# Side-chain choices in a minibinder for a SLAP domain-containing protein

The target is a SLAP domain-containing protein from Bacillaceae.

Target sequence: MQKLLYEPTWDKALSDKDRTLINRVFLETKASTNNKIEFSKIREAFNHKGELLVMVLIHNSTKVEFVFKEEMLHYVENDIVIAAHVFTLPSLISEPGTSMPWTFIFPVETLRSMPALNNGKLEFAIN

Starting binder sequence: KKFKDVVVGRYLLKDEKKDIEFASFAYFFYKKYGIDDFIFMDNGKRYRAVVEGDEVVLMEIVEVQ

The predicted pose of the binder on its target:
Amino acid sequence: MQKLLYEPTWDKALSDKDRTLINRVFLETKASTNNKIEFSKIREAFNHKGELLVMVLIHNSTKVEFVFKEEMLHYVENDIVIAAHVFTLPSLISEPGTSMPWTFIFPVETLRSMPALNNGKLEFAIN
Amino acid sequence: KKFKDVVVGRYLLKDEKKDIEFASFAYFFYKKYGIDDFIFMDNGKRYRAVVEGDEVVLMEIVEVQ
């Protein structure tokens, strides 16, 4: 059974309204049991410094831990790669059978075009 | 093609009972990442949220005719 978990610093910082949103996304997407690491987009934003923020649920429906080590991720809108960046996050451990919210921050230099911030998704780059 | 920021609300950072989830979202990003100025989309409308002191100022970004 897939479980929703919060990284401790998220657990301390989230408001009840944010938790309600995250839980709704989890319930809508948890039925996907594909034995892989997948993302479900919660929200995207663009900060004053030109960085793209992509908040997602990280679903680990596998039987093993997953850690981001030199993982190329794409932020995509309408099948167009808007941003591409390599993430190494040694302190973030995705436990088997869990879904966990996280924000991926794409530096301004990794943007290939201006994001519309609509219907975007996060995915692993295809080699 | 000019845009302006039109204030649509001001919310206390500590008042989690406000109805606007984007104010809560701005508070989270401020606490977690120190981000105090960002743009997002909702229902086809573009918004800017700025943290000033103990408030979140929510603005709609509108095109000036």
């Amino acid at each position: 059974m897939q479980k929703l978990l919060y990284e401790p610093t998220w657990d301390k910082a989230l408001s009840d309204k944010d938790r309600t949103l995250i839980n709704r996304v989890f319930l809508e997407t948890k039925a996907s049991t594909n034995n892989k690491i997948e993302f479900s987009k919660i929200r995207e934003a663009f900060n004053h410094k030109g960085e793209l923020l992509v908040m997602v649920l990280i679903h680990n429906s596998t039987k093993v831990e997953f850690v981001f080590k030199e993982e190329m991720l794409h932020y995509v809108e309408n099948d167009i790669v808007i941003a591409a960046h390599v993430f190494t996050l040694p302190s973030l451990i995705s436990e088997p059978g869990t879904s966990m919210p996280w924000t991926f921050i794409f530096p301004v230099e990794t943007l290939r075009s201006m994001p519309a911030l609509n219907n975007g998704k996060l995915e692993f780059a295809i080699n | 093609k000019k845009f302006k920021d039109v204030v649509v609300g001001r919310y206390l950072l500590k008042d989690e009972k406000k109805d606007i989830e984007f104010a809560s979202f701005a508070y989270f990003f401020y606490k977690k990442y120190g981000i105090d100025d960002f743009i997002f989309m909702d229902n086809g409308k573009r918004y800017r949220a700025v943290v000033e002191g103990d408030e979140v100022v929510l603005m709609e970004i509108v095109e000036v005719q």

Every structure and binding outcome here comes from computation rather than measurement.

## The pairing strand and the helix face

Trial 1 puts threonine in place of Asp37 in the starting design, our first reference. Asp37, on the binder's second strand, rests against target His48, and their backbones share a hydrogen bond. When this mutation is modeled, the complex is destabilized. No reliable bound arrangement emerges, so we can only infer that aspartate helps set the local strand geometry.

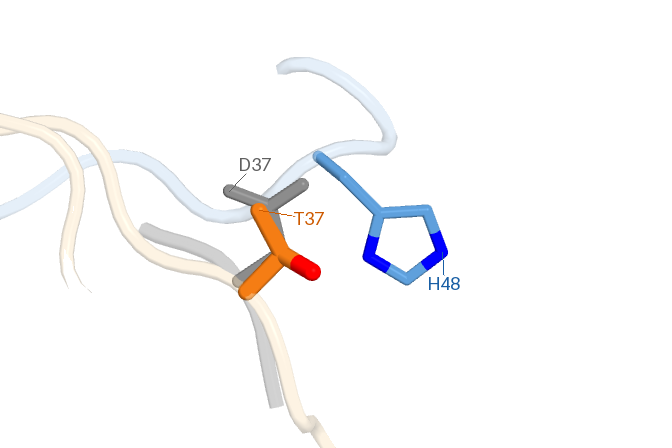
Threonine in place of Asp37 near target His48, with the old side chain gray, the new one orange and target residues blue. Each close-up shows one of several predicted models, with close polar atoms joined by dashes; only those that persist from model to model count as bonds in the text.

Trial 2 combines histidine in place of Glu16 with alanine in place of Phe28. Glu16, in a loop, touches target Ser15 and lies near the like-charged Asp16; Phe28, on the helix, nestles among target Trp10, Ala13, Leu14 and Met55. The variant is predicted to behave as a compromised binder. It cannot be placed on the target with confidence. Removing a well-surrounded aromatic ring is a plausible cause, but neither mutation is tested alone.

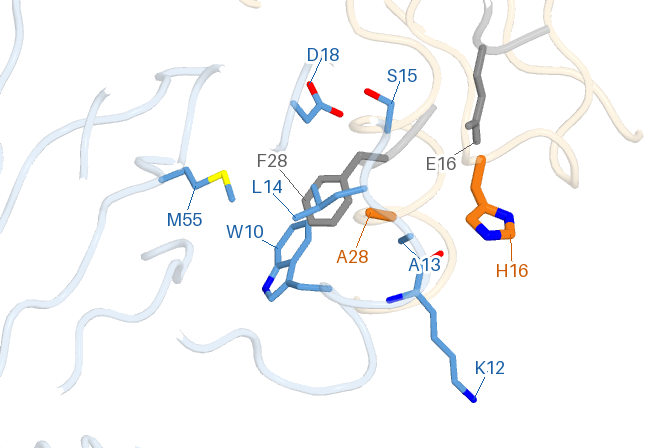
Histidine in place of Glu16 and alanine in place of Phe28, with target Trp10, Ala13, Leu14, Ser15 and Met55.

Trial 3 places methionine where the third strand has Arg46, which grazes target Ala116. Judged against the reference, it confers essentially no change in predicted binding and is not kept. Methionine finds no lasting contact, and binder Glu16 leaves target Ser15, suggesting that these peripheral contacts contribute little.

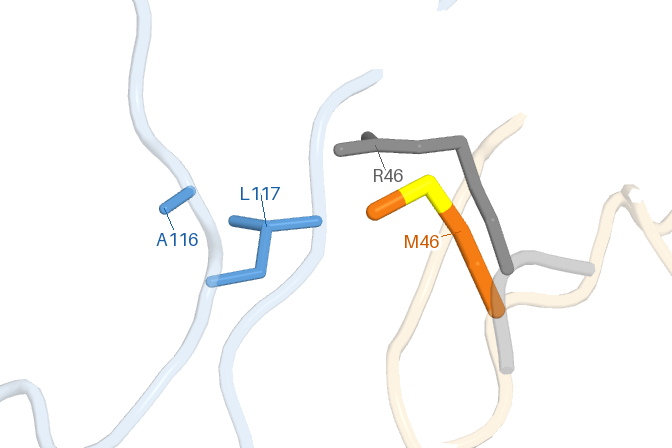
Methionine in place of Arg46, with target Ala116 and Leu117.

Trial 4 tests isoleucine in place of Phe38, a second-strand residue lying against target Asn47. Put simply, the binder is predicted to stick more tightly, and this variant becomes the reference. Ile38 meets target Ala45, while the contact between binder Glu16 and target Ser15 again disappears. Beta-branched side chains favor an extended backbone, so isoleucine may suit a strand that pairs with the target's own.

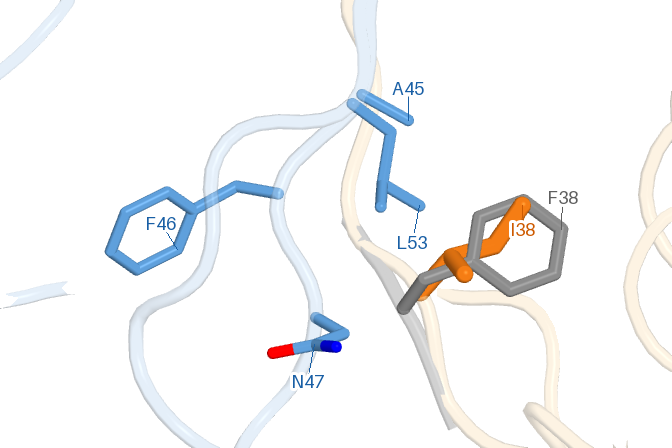
Isoleucine in place of Phe38, with target Ala45, Phe46, Asn47 and Leu53.

## Around target Leu117 and Arg43

Trial 5 puts tryptophan in place of Met41, which touches target Leu117 from farther along the same strand. What this does to predicted binding is weaken it. Tryptophan reaches both Leu117 and Asn118 of the target, but binder Ile38 loses target Ala45. The bulky ring may gain its contact by disturbing the strand's fit.

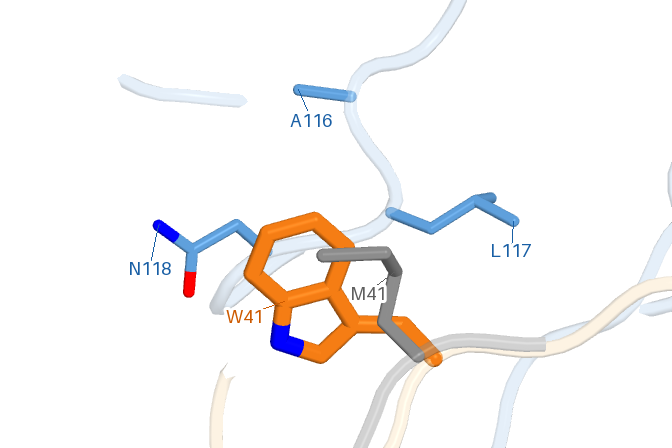
Tryptophan in place of Met41, with target Ala116, Leu117 and Asn118.

Trial 6 introduces proline in place of Phe22, a helix residue leaning on target Arg43. What the variant does to computed binding, relative to the reference, is essentially nothing, so Phe22 stays. Proline has no persistent partner. Binder Asp42 gains a salt bridge to target Arg43, and binder Arg46 a hydrogen bond to the target's Ala116 backbone. Meanwhile, binder Ser24 loses target Ser15 and Lys17, and binder Ile38 loses target Ala45. These gains and losses may cancel.

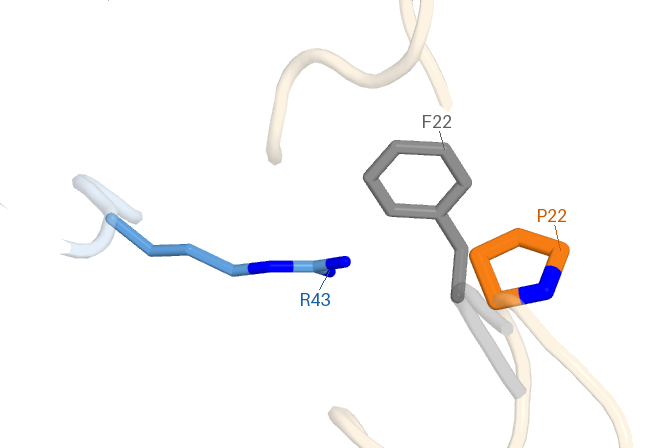
Proline in place of Phe22, with target Arg43.

Trial 7 pairs tryptophan in place of Phe22 with tyrosine in place of Met41, changing the residues that touch target Arg43 and Leu117, respectively. When the pair is modeled, the complex is about as stable as before, and the reference stands. Both contacts survive and Tyr41 adds target Asn118, but binder Phe40 loses target Ala45. Larger rings seem to offer no net advantage here.

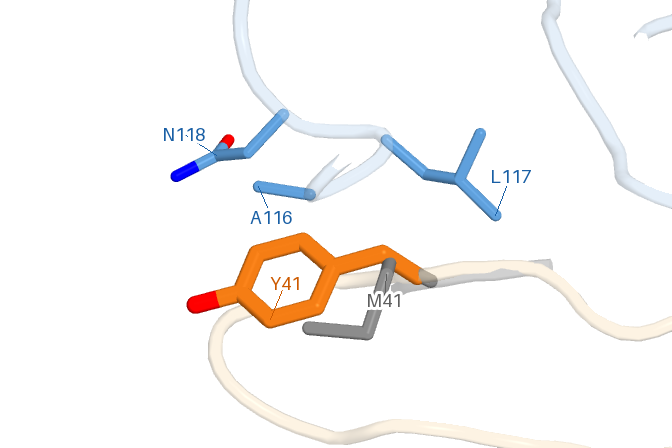
Tyrosine in place of Met41, with target Ala116, Leu117 and Asn118.

## The start of the helix and the nearby strand

Trial 8 uses isoleucine in place of Glu21 and histidine in place of Tyr33. Near opposite ends of the helix, Glu21 forms a salt bridge with target Arg43 and Tyr33 rests on target Thr103. In the prediction, the variant behaves as a severely compromised binder. Ile21 touches target Lys17 and Leu21, and His33 shifts to target Ile105. Binder Lys32 gains a salt bridge to target Glu7, while binder Ser24 leaves target Lys17. Losing the charge at position 21 probably hurts, though the histidine may share responsibility.

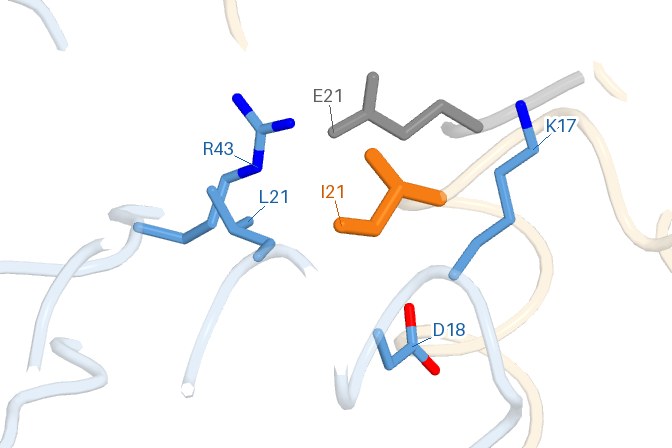
Isoleucine in place of Glu21, with target Lys17, Asp18, Leu21 and Arg43.

Trial 9 combines valine in place of Glu16 with arginine in place of Phe40. In the reference, Glu16 hydrogen-bonds through its backbone to target Lys17, and the strand residue Phe40 covers target Ala45. Judged against the reference, the pair confers greatly diminished predicted binding. There is no dependable bound structure to inspect. A positive charge on a nonpolar patch near target Arg43 could be costly, but the two effects cannot be separated.

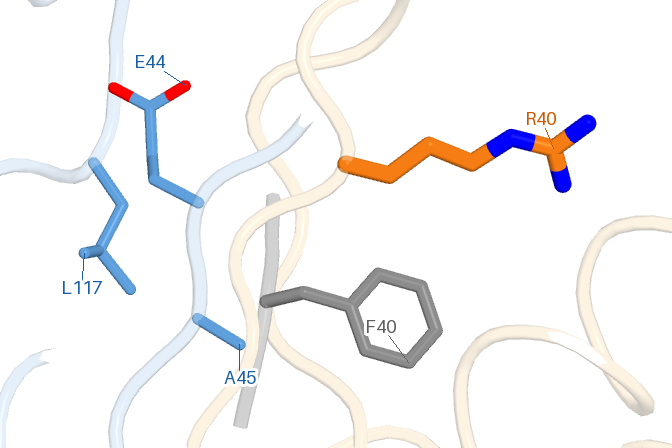
Arginine in place of Phe40, laid onto the reference's pose, with target Glu44, Ala45 and Leu117.

Trial 10 puts aspartate in place of Glu21, shortening the side chain that lies against target Arg43 and pairs with its charge. Put simply, the binder is expected to stick less tightly. Asp21 only brushes Arg43, although binder Ile35 gains a contact with target Asn47. Negative charge alone appears insufficient: the carboxylate must also reach its partner.

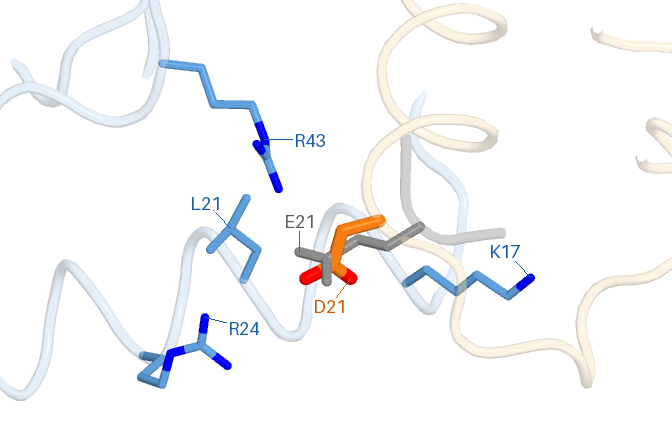
Aspartate in place of Glu21, with target Lys17, Leu21, Arg24 and Arg43.

Trial 11 tests leucine in place of Phe22, whose ring lies against target Arg43. What this mutation does to modeled binding is strengthen it, and Leu22 joins Ile38 in the reference. Leucine scarcely meets Arg43, which now forms a salt bridge with binder Asp42. Proline allows that bridge too, without a net benefit, so leucine may make room for it while better supporting the helix.

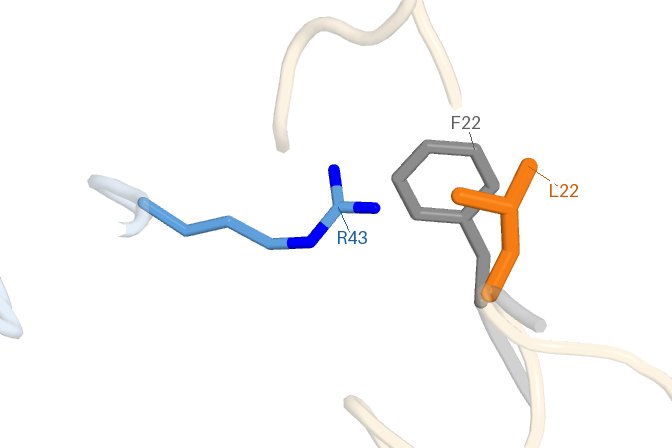
Leucine in place of Phe22, with target Arg43.

Trial 12 introduces proline in place of Glu21, which now touches target Leu21 and forms salt bridges with target Arg24 and Arg43. Relative to the reference, the variant's predicted effect on binding is to reduce it. Proline keeps none of these contacts. Binder Ser24 loses its hydrogen bond to target Ser15, and binder Asp19 trades a backbone hydrogen bond to target Lys17 for simple packing. As with aspartate, the likely cost is the loss of a long acidic side chain.

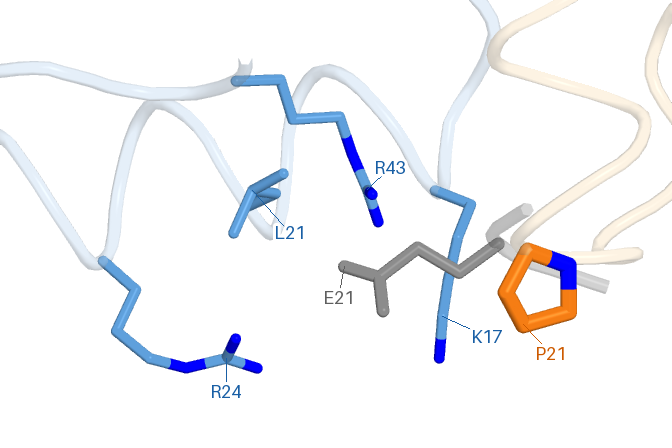
Proline in place of Glu21, with target Lys17, Leu21, Arg24 and Arg43.

## The middle of the helix and the preceding loop

Trial 13 puts leucine in place of Phe25, a helix residue contacting target Arg43, Ala45 and Met55. When this mutation is modeled, the complex is stabilized, and Leu25 is carried forward. Leucine keeps target Arg43 and Met55 and exchanges Ala45 for Leu21. Binder Phe40 now touches target Arg43, to which the backbone of binder Met41 also hydrogen-bonds. Binder Phe28 and Phe29 lose target Met55, and binder Ile38 loses target Asn47. The smaller side chain may let the strand settle closer to Arg43.

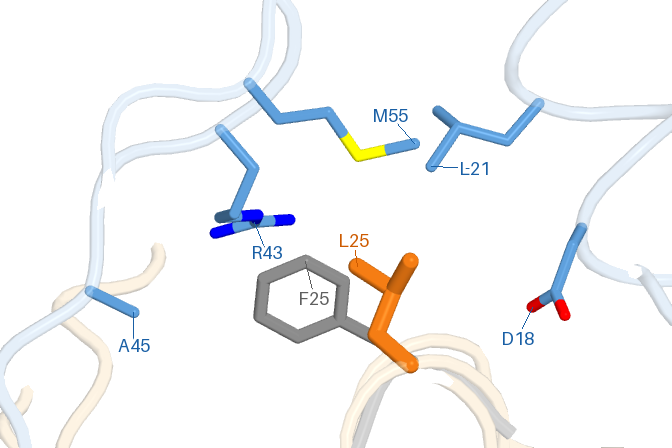
Leucine in place of Phe25, with target Asp18, Leu21, Arg43, Ala45 and Met55.

Trial 14 combines glycine in place of Ser24 with leucine in place of Ile39. Ser24 hydrogen-bonds to target Ser15 and Asp18 and touches Lys17, while the strand residue Ile39 pairs backbones with target Phe46. The variant behaves as a much poorer binder in the prediction. Leu39 keeps the pairing and adds target Leu117, but Gly24 merely skims Asp18. Amid some repacking along the helix, binder Glu21 loses its salt bridge to target Arg24. The missing hydroxyl and glycine's flexibility are plausible causes, though neither mutation is isolated.

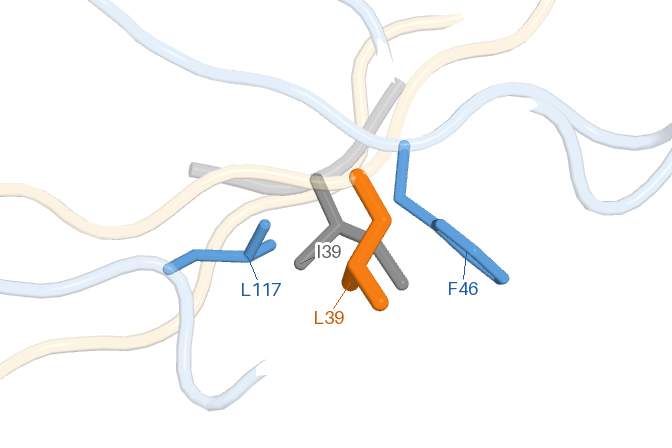
Leucine in place of Ile39, with target Phe46 and Leu117.

Trial 15 uses methionine in place of Asp19 and serine in place of Ile20, two loop residues in glancing contact with target Lys17. Judged against the reference, the pair confers improved predicted binding, and both are kept. The Met19 backbone hydrogen-bonds to Lys17, while Ser20 remains marginal. Binder Phe29 and Ile38 regain target Met55 and Asn47, respectively; binder Glu21 loses its bridge to target Arg43, and binder Leu25 leaves target Leu21. A better loop conformation may be responsible, and any credit belongs to the pair.

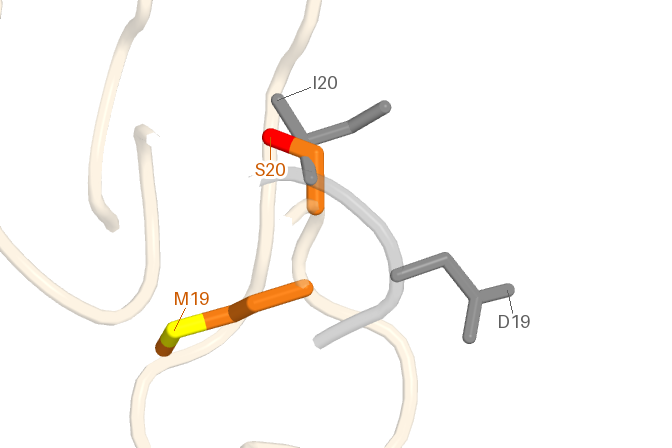
Methionine in place of Asp19 and serine in place of Ile20, with no target residue close enough to draw.

Trial 16 tests lysine in place of Ser24 with phenylalanine in place of Leu25. Ser24 still hydrogen-bonds to target Ser15 and Asp18, and Leu25 sits against target Arg43 and Met55. Put simply, this binder is predicted to stick far less tightly. Phe25 keeps leucine's partners, but Lys24 loses the hydrogen bonds and presses against the like-charged target Lys17. Binder Met19 loses its bond to Lys17, and binder Glu21 loses target Leu21 and Arg24. Repulsion and crowding may compound the cost of reversing trial 13.

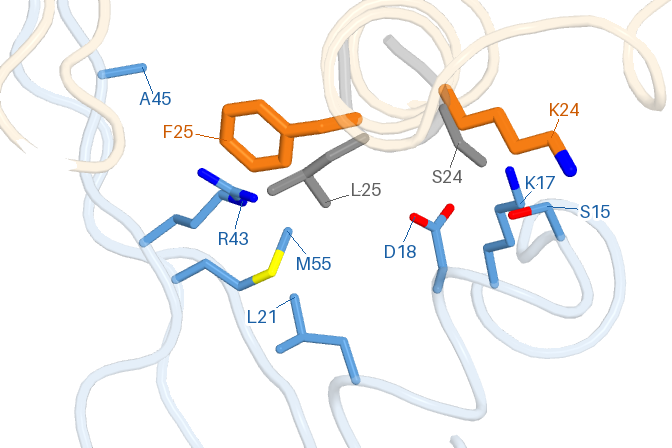
Lysine in place of Ser24 and phenylalanine in place of Leu25, with target Ser15, Lys17, Asp18, Arg43 and Met55.

## Behind the interface and along its rim

Trial 17 puts methionine in place of Ala26, on the helix, and isoleucine in place of Val56, on the fourth strand. Neither original residue has a lasting target contact. What the pair does to computed binding is weaken it. The new residues also stay clear of the target, yet binder Glu21 loses target Leu21, binder Phe29 loses target Thr103, and binder Phe28 gains target Met55. Added bulk within the binder may shift its helix.

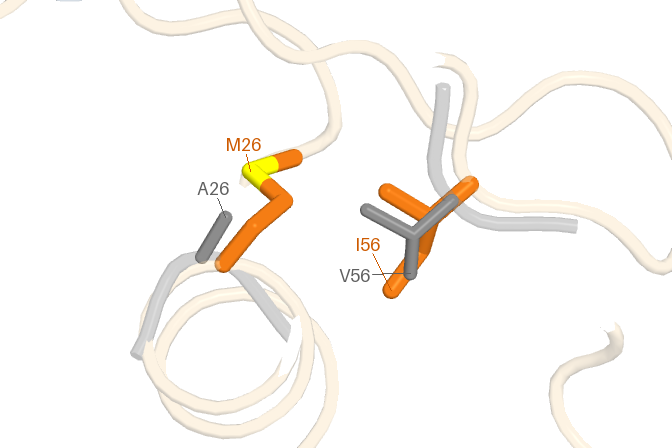
Methionine in place of Ala26 and isoleucine in place of Val56, with no target residue near enough to show.

Trial 18 combines serine in place of Met41 with lysine in place of Asp42. Met41 touches target Leu117 and bonds through its backbone to target Arg43, the salt-bridge partner of Asp42. What the variant does to predicted binding is essentially nothing, and the reference stays. Ser41 preserves both contacts, while Lys42 brings a like charge near Arg43. Binder Glu21 regains its bridge to that arginine, and binder Arg46 bonds to the target's Ala116 backbone, which may compensate.

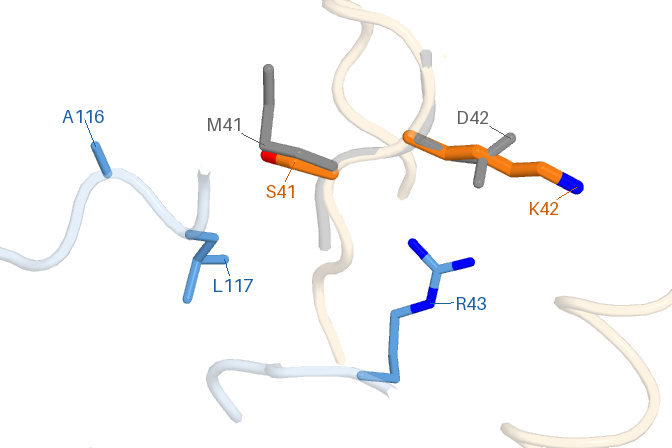
Serine in place of Met41 and lysine in place of Asp42, with target Arg43, Ala116 and Leu117.

Trial 19 introduces methionine in place of Lys32, a helix residue that hydrogen-bonds to target Thr9 and lies along Thr9 and Trp10. When it is modeled, the stability of the complex is largely unaffected, so lysine is retained. Methionine gives up the hydrogen bond but keeps the packing and adds target Ala13. Binder Glu21 bridges to target Arg43, and binder Tyr33 hydrogen-bonds to target Thr103. A long side chain may matter more here than its charge.

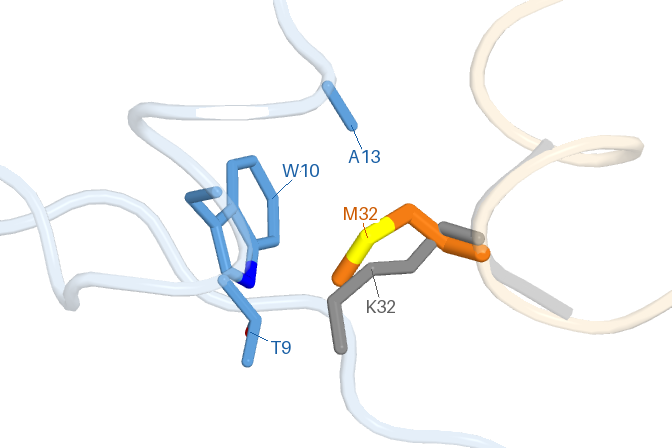
Methionine in place of Lys32, with target Thr9, Trp10 and Ala13.

## The whole interface

The best design is the variant from trial 15, which differs from the start by Met19, Ser20, Leu22, Leu25 and Ile38. It is predicted to bind far better than the starting design, and its interface is modeled with confidence.

Final binder sequence: KKFKDVVVGRYLLKDEKKMSELASLAYFFYKKYGIDDIIFMDNGKRYRAVVEGDEVVLMEIVEVQ

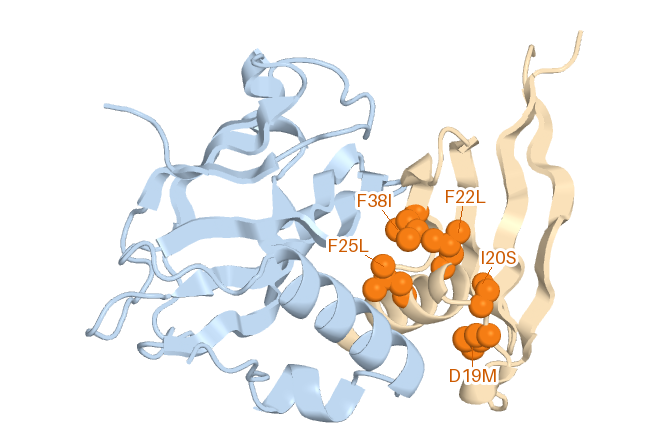
The final complex, with the target pale blue, the binder pale orange and side chains that differ from the start as orange spheres.

The predictions favor a binder that presents a helix and a strand together. On the helix, they favor a long acidic residue at 21, within reach of target Arg24 or Arg43, and a small hydrogen-bonding residue at 24, facing target Ser15 and Asp18. Leucine is preferred to phenylalanine at 22 and 25. Binder Phe28, Phe29 and Tyr33 cover the surface around target Trp10, Met55 and Thr103, while position 32 accepts lysine or methionine. In the preceding loop, Met19 and Ser20 are favored as a pair.

On the strand, the backbones of binder positions 37, 39 and 41 bond to target His48, Phe46 and Arg43. The predictions favor aspartate over threonine at 37 and isoleucine at 38, with nonpolar Phe40 retained over target Ala45. They disfavor shortening or removing the acid at 21 and placing tryptophan at 41. On the less direct evidence of paired mutations, they also argue against glycine or lysine at 24, alanine at 28, arginine at 40 and extra bulk at 26 and 56.